The target is an S9 family peptidase from flowering plants (Mesangiospermae), and the sequence shown may be just one domain of it. Its binding site spans a helix, several strands and the surrounding loops, mixing hydrophobic side chains with charged ones. The binder is a 63-residue helical minibinder.

Target sequence: METKKIIAPYGTWISPITADAVSRAQKRLHGIAVDGHGHLLWVESRPTEAGRGVLVKEADKHGDEPIDITPDGFAVRTLVHEYAGEAFAVSGDTVVFSNYKDQRLYKQIIGDSVPLPITPDYGGSLVRYADGVFDLRSKSYVTVMEDHRESSLNPTATIVSVSLGGETNQEPKILVGGNDFLAFP

Starting binder: MSEAQRFIYEQALSIVRSIKEDGQEVTAWQLYRMFRRFIRLAAGIEPDEEELLALAERAVREA

Predicted starting complex, target first:
Amino acid sequence: METKKIIAPYGTWISPITADAVSRAQKRLHGIAVDGHGHLLWVESRPTEAGRGVLVKEADKHGDEPIDITPDGFAVRTLVHEYAGEAFAVSGDTVVFSNYKDQRLYKQIIGDSVPLPITPDYGGSLVRYADGVFDLRSKSYVTVMEDHRESSLNPTATIVSVSLGGETNQEPKILVGGNDFLAFP
Amino acid sequence: MSEAQRFIYEQALSIVRSIKEDGQEVTAWQLYRMFRRFIRLAAGIEPDEEELLALAERAVREA
Repeated sequence: METKKIIAPYGTWISPITADAVSRAQKRLHGIAVDGHGHLLWVESRPTEAGRGVLVKEADKHGDEPIDITPDGFAVRTLVHEYAGEAFAVSGDTVVFSNYKDQRLYKQIIGDSVPLPITPDYGGSLVRYADGVFDLRSKSYVTVMEDHRESSLNPTATIVSVSLGGETNQEPKILVGGNDFLAFP
Repeated sequence: MSEAQRFIYEQALSIVRSIKEDGQEVTAWQLYRMFRRFIRLAAGIEPDEEELLALAERAVREA
């Protein structure tokens, strides 16, 4: 049991394991963005919550803790490319994220606690989304859709448009693809 | 620069560049607070403020 605080300069950290742990923690920071008010947002894997991906907003004051955006029951994580794709995007006050449990896209307004699904529930986490961007002119979200329903080994990838109207069960509109896996950033 | 410091700096540099590519900005103080949180979560260590902030400042300057 350690009963005293140890403050160490970066270059003198106690062990390579500690440095490796820092490295692993930073790799989980790939979901970083800035909202419409200049606030830094990122995704944390919460060890105390079974690794749940939580989008957080930076604290307003130094010394305060970040504010959780993603409510209980949701987790920010995409299964596209076995965790390689971006799982969320933000524009202004609007967040769109891939939910781990069902791989649907959800829309959430920062400050609101209720994410709303914006893609259908195809079941089995077989239709997955990543690397989306907002199209403000059309009020839509343009993203990679990876469809595993016909083949788990050779999923079909397309670029689709998803309405930001907040209604459930809206079919994505295919913009590009439908024959081959798309791997463009 | 130590191995850990180099790794932090390189990650910070990559983050700043990505944010700038999106037409946004980030301050060294914002980066410092984010990295401090992740170091505390991953390692249970309170990083030295002056050193971590200096790495963040360098990344913002050099991105």

Every structure and binding outcome here comes from computation, and none has been measured. Each variant makes its swaps in the binder's parent sequence, meaning the best design up to that point, and is compared with it.

## Variant 1: D48→P

Q: Binder D48 lies in a loop and has no lasting contact with the target. What does D48→P do?

A: Predicted binding is about the same, so the parent sequence stays. Proline rests against target W13, and binder L41 meets target E44, but these added contacts bring no clear benefit.

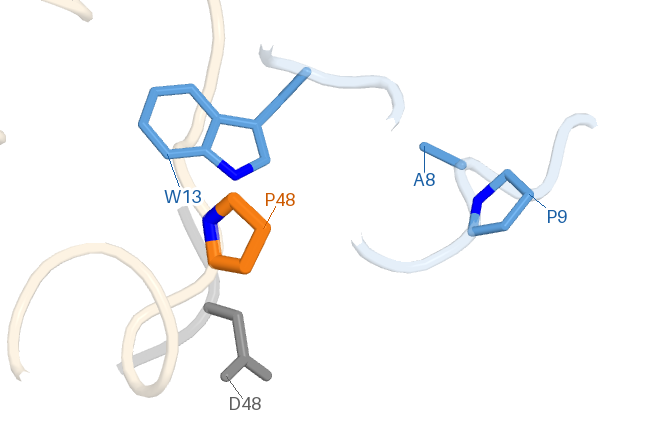
D48→P, with the old side chain in gray, the new one in orange, and target A8, P9 and W13 in blue. Only one of the repeated predictions is pictured each time, with dashes for its possible hydrogen bonds; some don't hold up in repeat predictions, and the text doesn't count them.

## Variant 2: F7→H

Q: In the binder's first helix, F7 lies against target S23 and Q26. How does the smaller, more polar ring of F7→H fare?

A: The swap is expected to make little difference and is not kept. Histidine only grazes target S23, while binder L41 gains contact with target E44. The phenyl ring's packing appears dispensable.

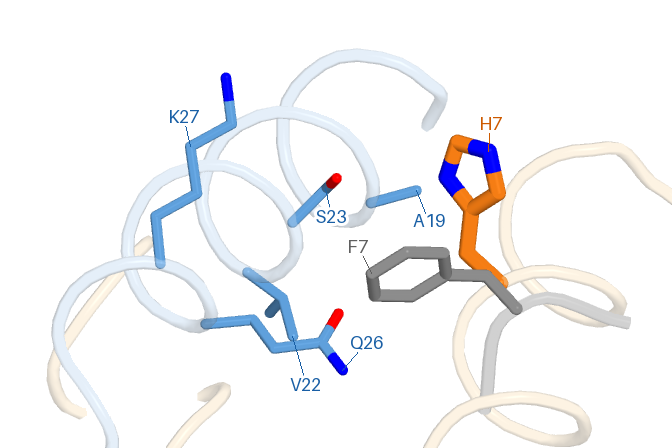
F7→H beside target V22, S23 and Q26.

## Variant 3: W29→N/D48→L

Q: Binder W29, in the second helix, touches target H62, while loop residue D48 has no regular partner. What follows from W29→N/D48→L?

A: Predicted binding holds level, and neither swap is adopted. Asparagine loses target H62, and leucine finds target I14. The loss and gain may cancel, or both may be unimportant.

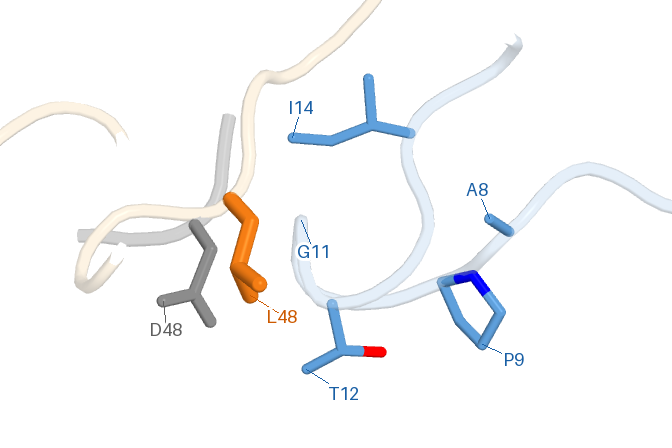
D48→L near target P9, T12 and I14.

## Variant 4: Q24→N

Q: Binder Q24 sits in the loop between the first two helices, against target V34. Does it matter if Q24→N shortens it by one carbon?

A: Yes, this is a better predicted binder, and it becomes the parent sequence. Asparagine still touches target V34, and elsewhere binder E51 gains a hydrogen bond to target W13. The shorter amide may suit the loop's shape, but the local contacts do not explain the gain.

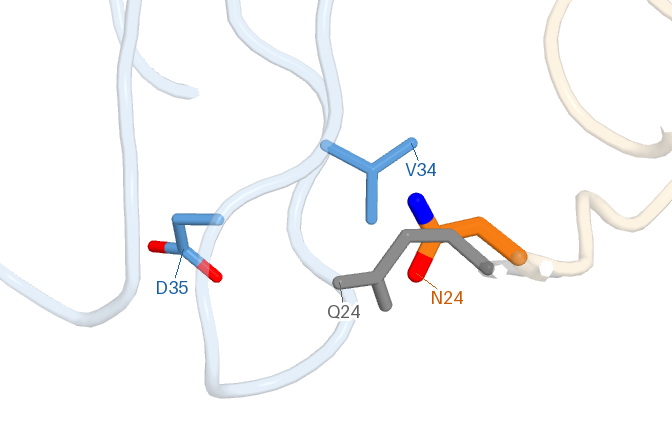
Q24→N with target V34 and D35.

## Variant 5: L41→W

Q: Late in the second helix, binder L41 leans on target E44. What happens when L41→W puts a large ring there?

A: The swap is predicted to destabilize the complex, so leucine stays. Tryptophan reaches target R28, E44 and P47, but binder R37 stops packing against target E44. The ring may disturb a charged patch that accommodates leucine more easily.

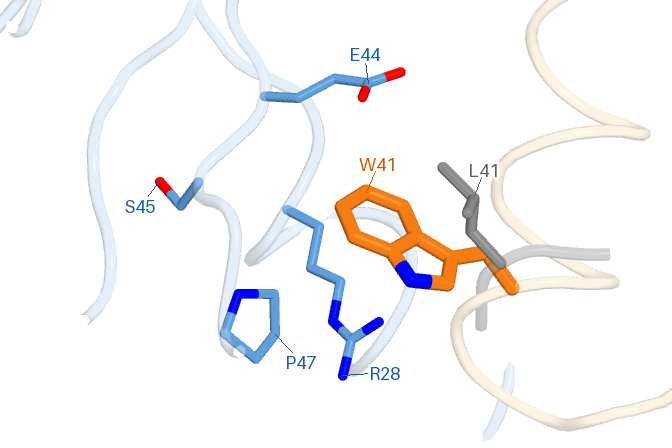
L41→W among target R28, E44 and P47.

## Variant 6: F38→A

Q: Binder F38, in the second helix, meets another aromatic residue, target W42. What is the effect of removing its ring with F38→A?

A: The swap is expected to help and is carried forward. The binder shifts, setting alanine against target A25 and L29. Binder A4, I39 and A42 gain contacts with target T18, A25 and R24, respectively, while some packing on target S23, Q26 and E44 is lost. A small side chain probably lets the second helix settle more snugly against the target's helix.

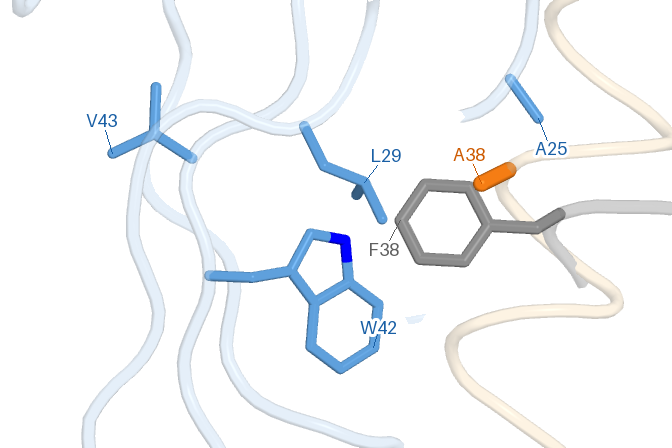
F38→A with target A25, L29 and W42.

## Variant 7: V26→L

Q: Binder loop residue V26 touches target L40. How does the longer hydrophobic side chain of V26→L compare?

A: It makes a poorer predicted binder, and valine remains. Leucine still touches target L40, and binder I19 picks up target A33, but binder R33 loses its hydrogen bond to the backbone of target A59. The extra length may nudge nearby polar contacts out of alignment.

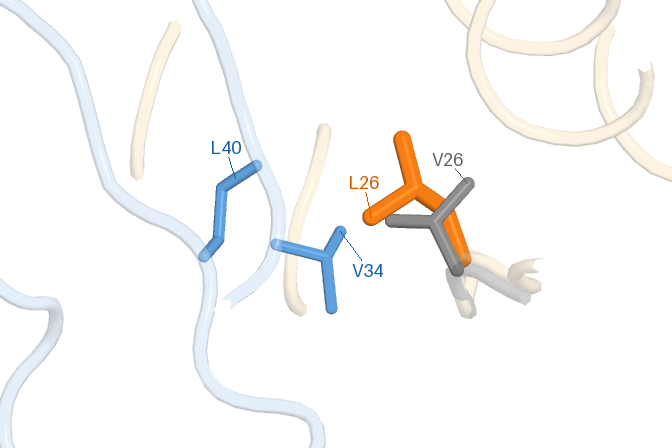
V26→L next to target V34 and L40.

## Variant 8: W29→Y/A43→F

Q: At opposite ends of the second helix, binder W29 touches target H62 and binder A43 touches target A21. What comes of W29→Y/A43→F?

A: The pair is expected to hurt and is dropped. Tyrosine has no stable partner, while phenylalanine contacts target A21 and A25. The binder moves, and its I39 and A42 lose their packing on target A25 and R24. Bulk at position 43 may prop the helices apart, though this variant cannot separate the two swaps.

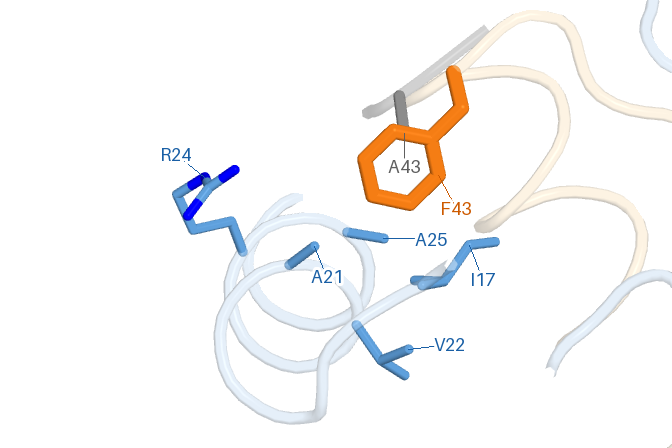
A43→F near target A21, R24 and A25.

## Variant 9: F7→L/M34→F

Q: Binder F7 now lies against target V22 and Q26. Binder M34, in the second helix, sits among target L29, I32, L40 and W42. What does F7→L/M34→F do?

A: Together the swaps are predicted to stabilize the complex, and both enter the parent sequence. Leucine meets target A19, and phenylalanine contacts target L29, I32 and W42. Binder E3, Q11 and R37 gain packing, although binder R40 loses a salt bridge to target E65 and binder I39 and L41 lose some packing. The ring plausibly suits the hydrophobic patch, but neither swap can take the credit alone.

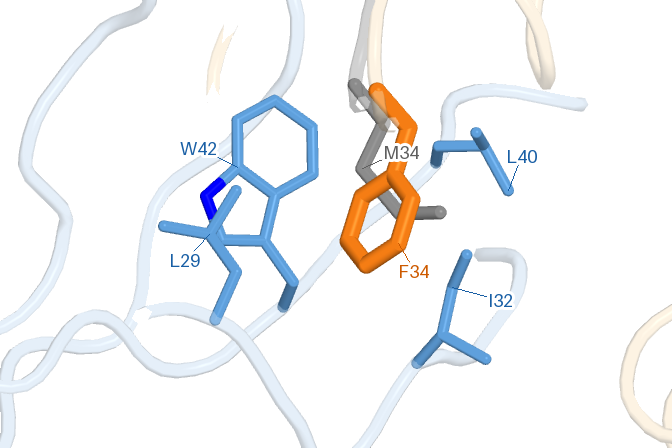
M34→F among target L29, I32, L40 and W42.

## Variant 10: Q30→N

Q: In the second helix, binder Q30 hydrogen-bonds to target E58 and the backbone of target G38, and also touches target L40. What happens when Q30→N shortens it?

A: The result is a far poorer predicted binder, so glutamine stays. Asparagine keeps target L40 and the bond to E58 but loses the bond to G38. New contacts from binder R33, R37 and R40 do not compensate. Glutamine's length is probably needed to reach both polar partners at once.

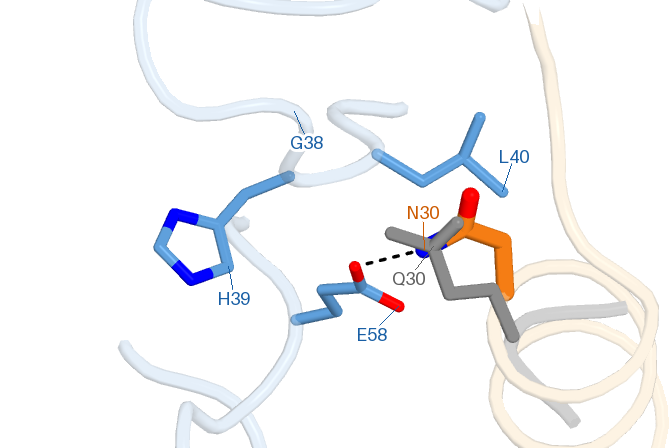
Q30→N with target G38, L40 and E58.

## Variant 11: A43→P

Q: Binder A43 rests on target A21 near the end of the second helix. How does A43→P fare?

A: It is predicted to destabilize the complex greatly and is rejected. Proline makes no lasting contact, binder A42 loses its packing and backbone hydrogen bond with target R24, and binder A38 leaves target A25. Proline lacks the backbone NH used in helical hydrogen bonding, so it likely distorts this turn.

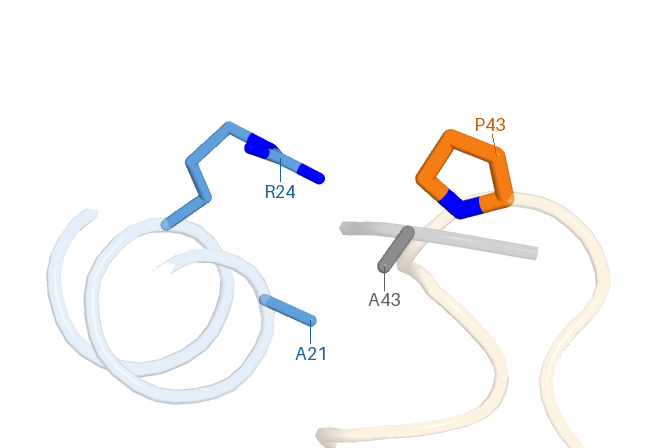
A43→P beside target A21 and R24.

## Variant 12: F34→L

Q: Binder F34 nestles against target L29, I32 and W42. What changes when F34→L replaces its ring with a branched chain?

A: Predicted binding scarcely changes, and the parent sequence keeps phenylalanine. Leucine contacts target L29, L40 and W42, with some packing gained and some lost elsewhere. This patch seems to accept a sizeable hydrophobic side chain whether or not it is aromatic.

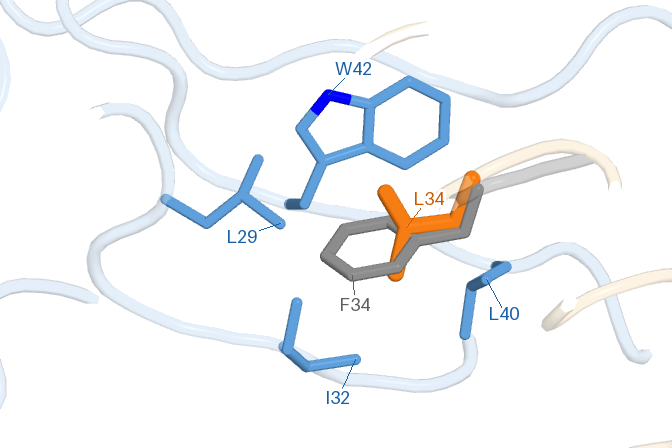
F34→L among target L29, I32, L40 and W42.

## Variant 13: Q30→W

Q: Binder Q30 links target G38 and E58 through hydrogen bonds while lying against target L40. What does Q30→W bring?

A: The swap is expected to hurt badly and is discarded. The binder cannot be placed reliably on the target, so its new contacts are unknown. Tryptophan probably neither fits the space nor reproduces glutamine's hydrogen bonds.

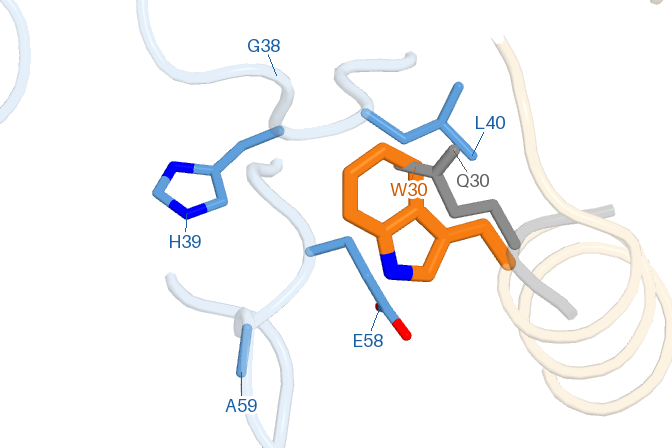
Q30→W with target G38, L40, E58 and A59.

## Variant 14: A43→W

Q: Binder A43 offers target A21 only a methyl group. What is the effect of A43→W?

A: This variant is a poorer predicted binder, so alanine remains. Tryptophan touches target A21 and R24 and hydrogen-bonds to the backbone of A21. However, the binder shifts, its A42 loses the backbone bond to target R24, and its I45 leaves target S15. As with phenylalanine, bulk here seems to unseat the neighbors.

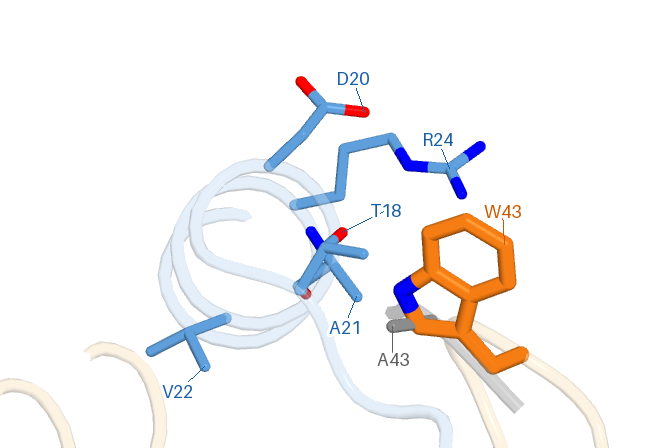
A43→W near target D20, A21 and R24.

## Variant 15: L41→R

Q: The backbone of binder L41 now hydrogen-bonds to target R28. What happens when L41→R adds a positive charge?

A: The swap is expected to hurt and is not retained. Arginine keeps the backbone bond and forms a salt bridge with target E44, but it also lies close to the positive target residues R28 and R46. Binder R37 and A38 lose some packing. Repulsion and disturbed neighbors may outweigh the new attraction.

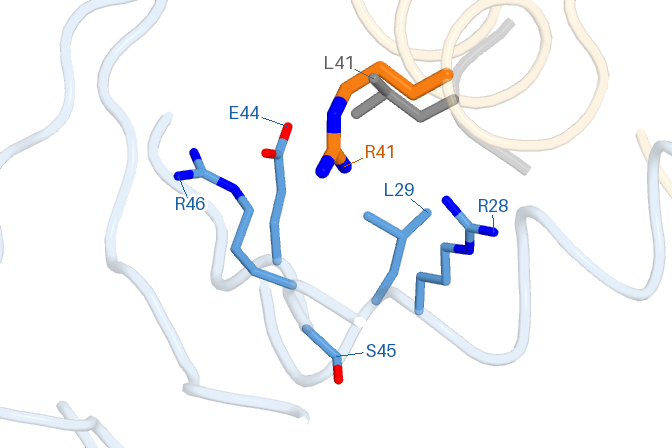
L41→R among target R28, E44 and R46.

## Variant 16: Q11→E/L41→W

Q: Binder Q11, in the first helix, touches and hydrogen-bonds to target Q26, while binder L41 bonds through its backbone to target R28. How does Q11→E/L41→W compare?

A: The pair is predicted to destabilize the complex, leaving the parent sequence unchanged. Glutamate retains only the hydrogen bond to target Q26. Tryptophan spreads over target R28, L29 and E44 through P47, but the backbone bond disappears, and binder R37, A42 and I45 lose packing. Tryptophan is the likelier cause given its earlier result alone, though glutamate may contribute.

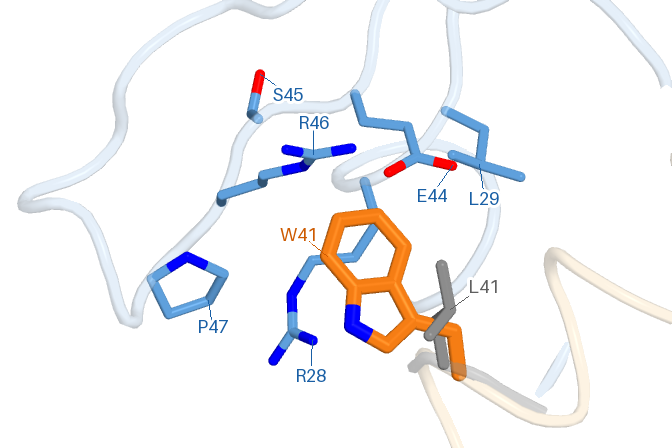
L41→W with target R28, L29, E44, R46 and P47.

## Variant 17: I8→V

Q: In the first helix, binder I8 contacts target I17 and V22. What does trimming it with I8→V do?

A: The predicted effect is neutral, and isoleucine stays. Valine keeps target V22 and gives up I17, which suggests that the extra reach matters little.

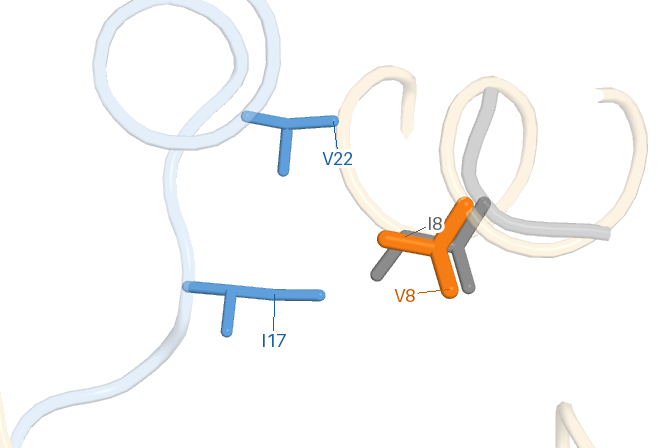
I8→V beside target I17 and V22.

## Variant 18: E51→Y

Q: Binder E51, in the third helix, now only brushes target I17. What comes of E51→Y?

A: It is expected neither to help nor to hurt, and is not adopted. Tyrosine lies against target S15 and I17, but binder I45 and I8 lose their respective contacts with those residues, and binder A42 loses its bond to target R24. The ring may simply trade one set of contacts for another.

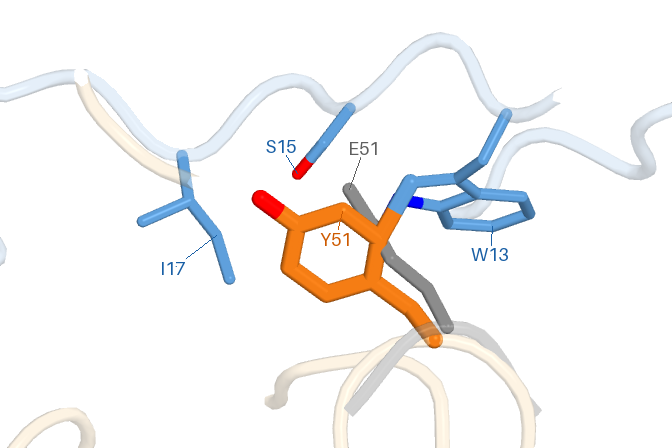
E51→Y near target W13, S15 and I17, with the old binder overlaid on the new pose.

## What the target wants

The best design is variant 9, which carries F7→L/Q24→N/M34→F/F38→A. It is a far better predicted binder than the starting design, and its interface is modelled with confidence.

Final binder: MSEAQRLIYEQALSIVRSIKEDGNEVTAWQLYRFFRRAIRLAAGIEPDEEELLALAERAVREA

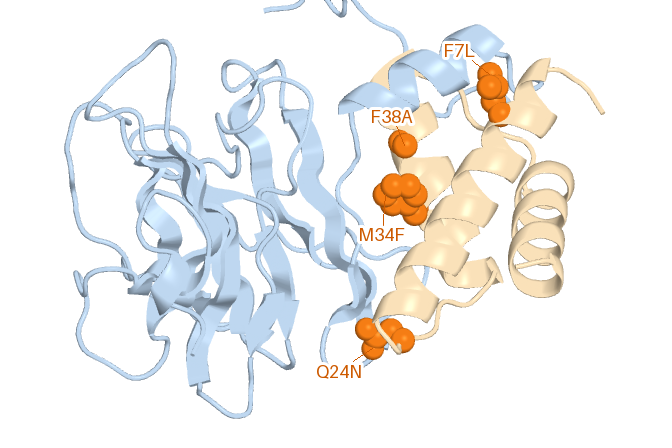
The whole final complex, with the target in pale blue, the binder in pale orange and the side chains that differ from the start as orange spheres.

The predictions favor an interface built on the binder's second helix. Position 30 prefers glutamine, which reaches both target E58 and the backbone of target G38. Position 34 suits phenylalanine or leucine against target L29 and W42. Alanine is favored at binder positions 38 and 43, facing the target's helix. Binder R33 forms a modelled salt bridge with target E58, and binder R37 with target E44 and E65, though no variant tests either arginine.

In the preceding binder loop, the predictions favor the shorter options, asparagine at 24 and valine at 26, against target V34 and L40. Binder positions 7, 8, 48 and 51 appear more tolerant.

The predictions argue against shortening or enlarging binder Q30, placing proline or a large ring at 43, and placing tryptophan or arginine at 41. On this target, a bigger side chain often adds contacts at its neighbors' expense, so the favored choices are those that preserve close helix packing and existing backbone hydrogen bonds.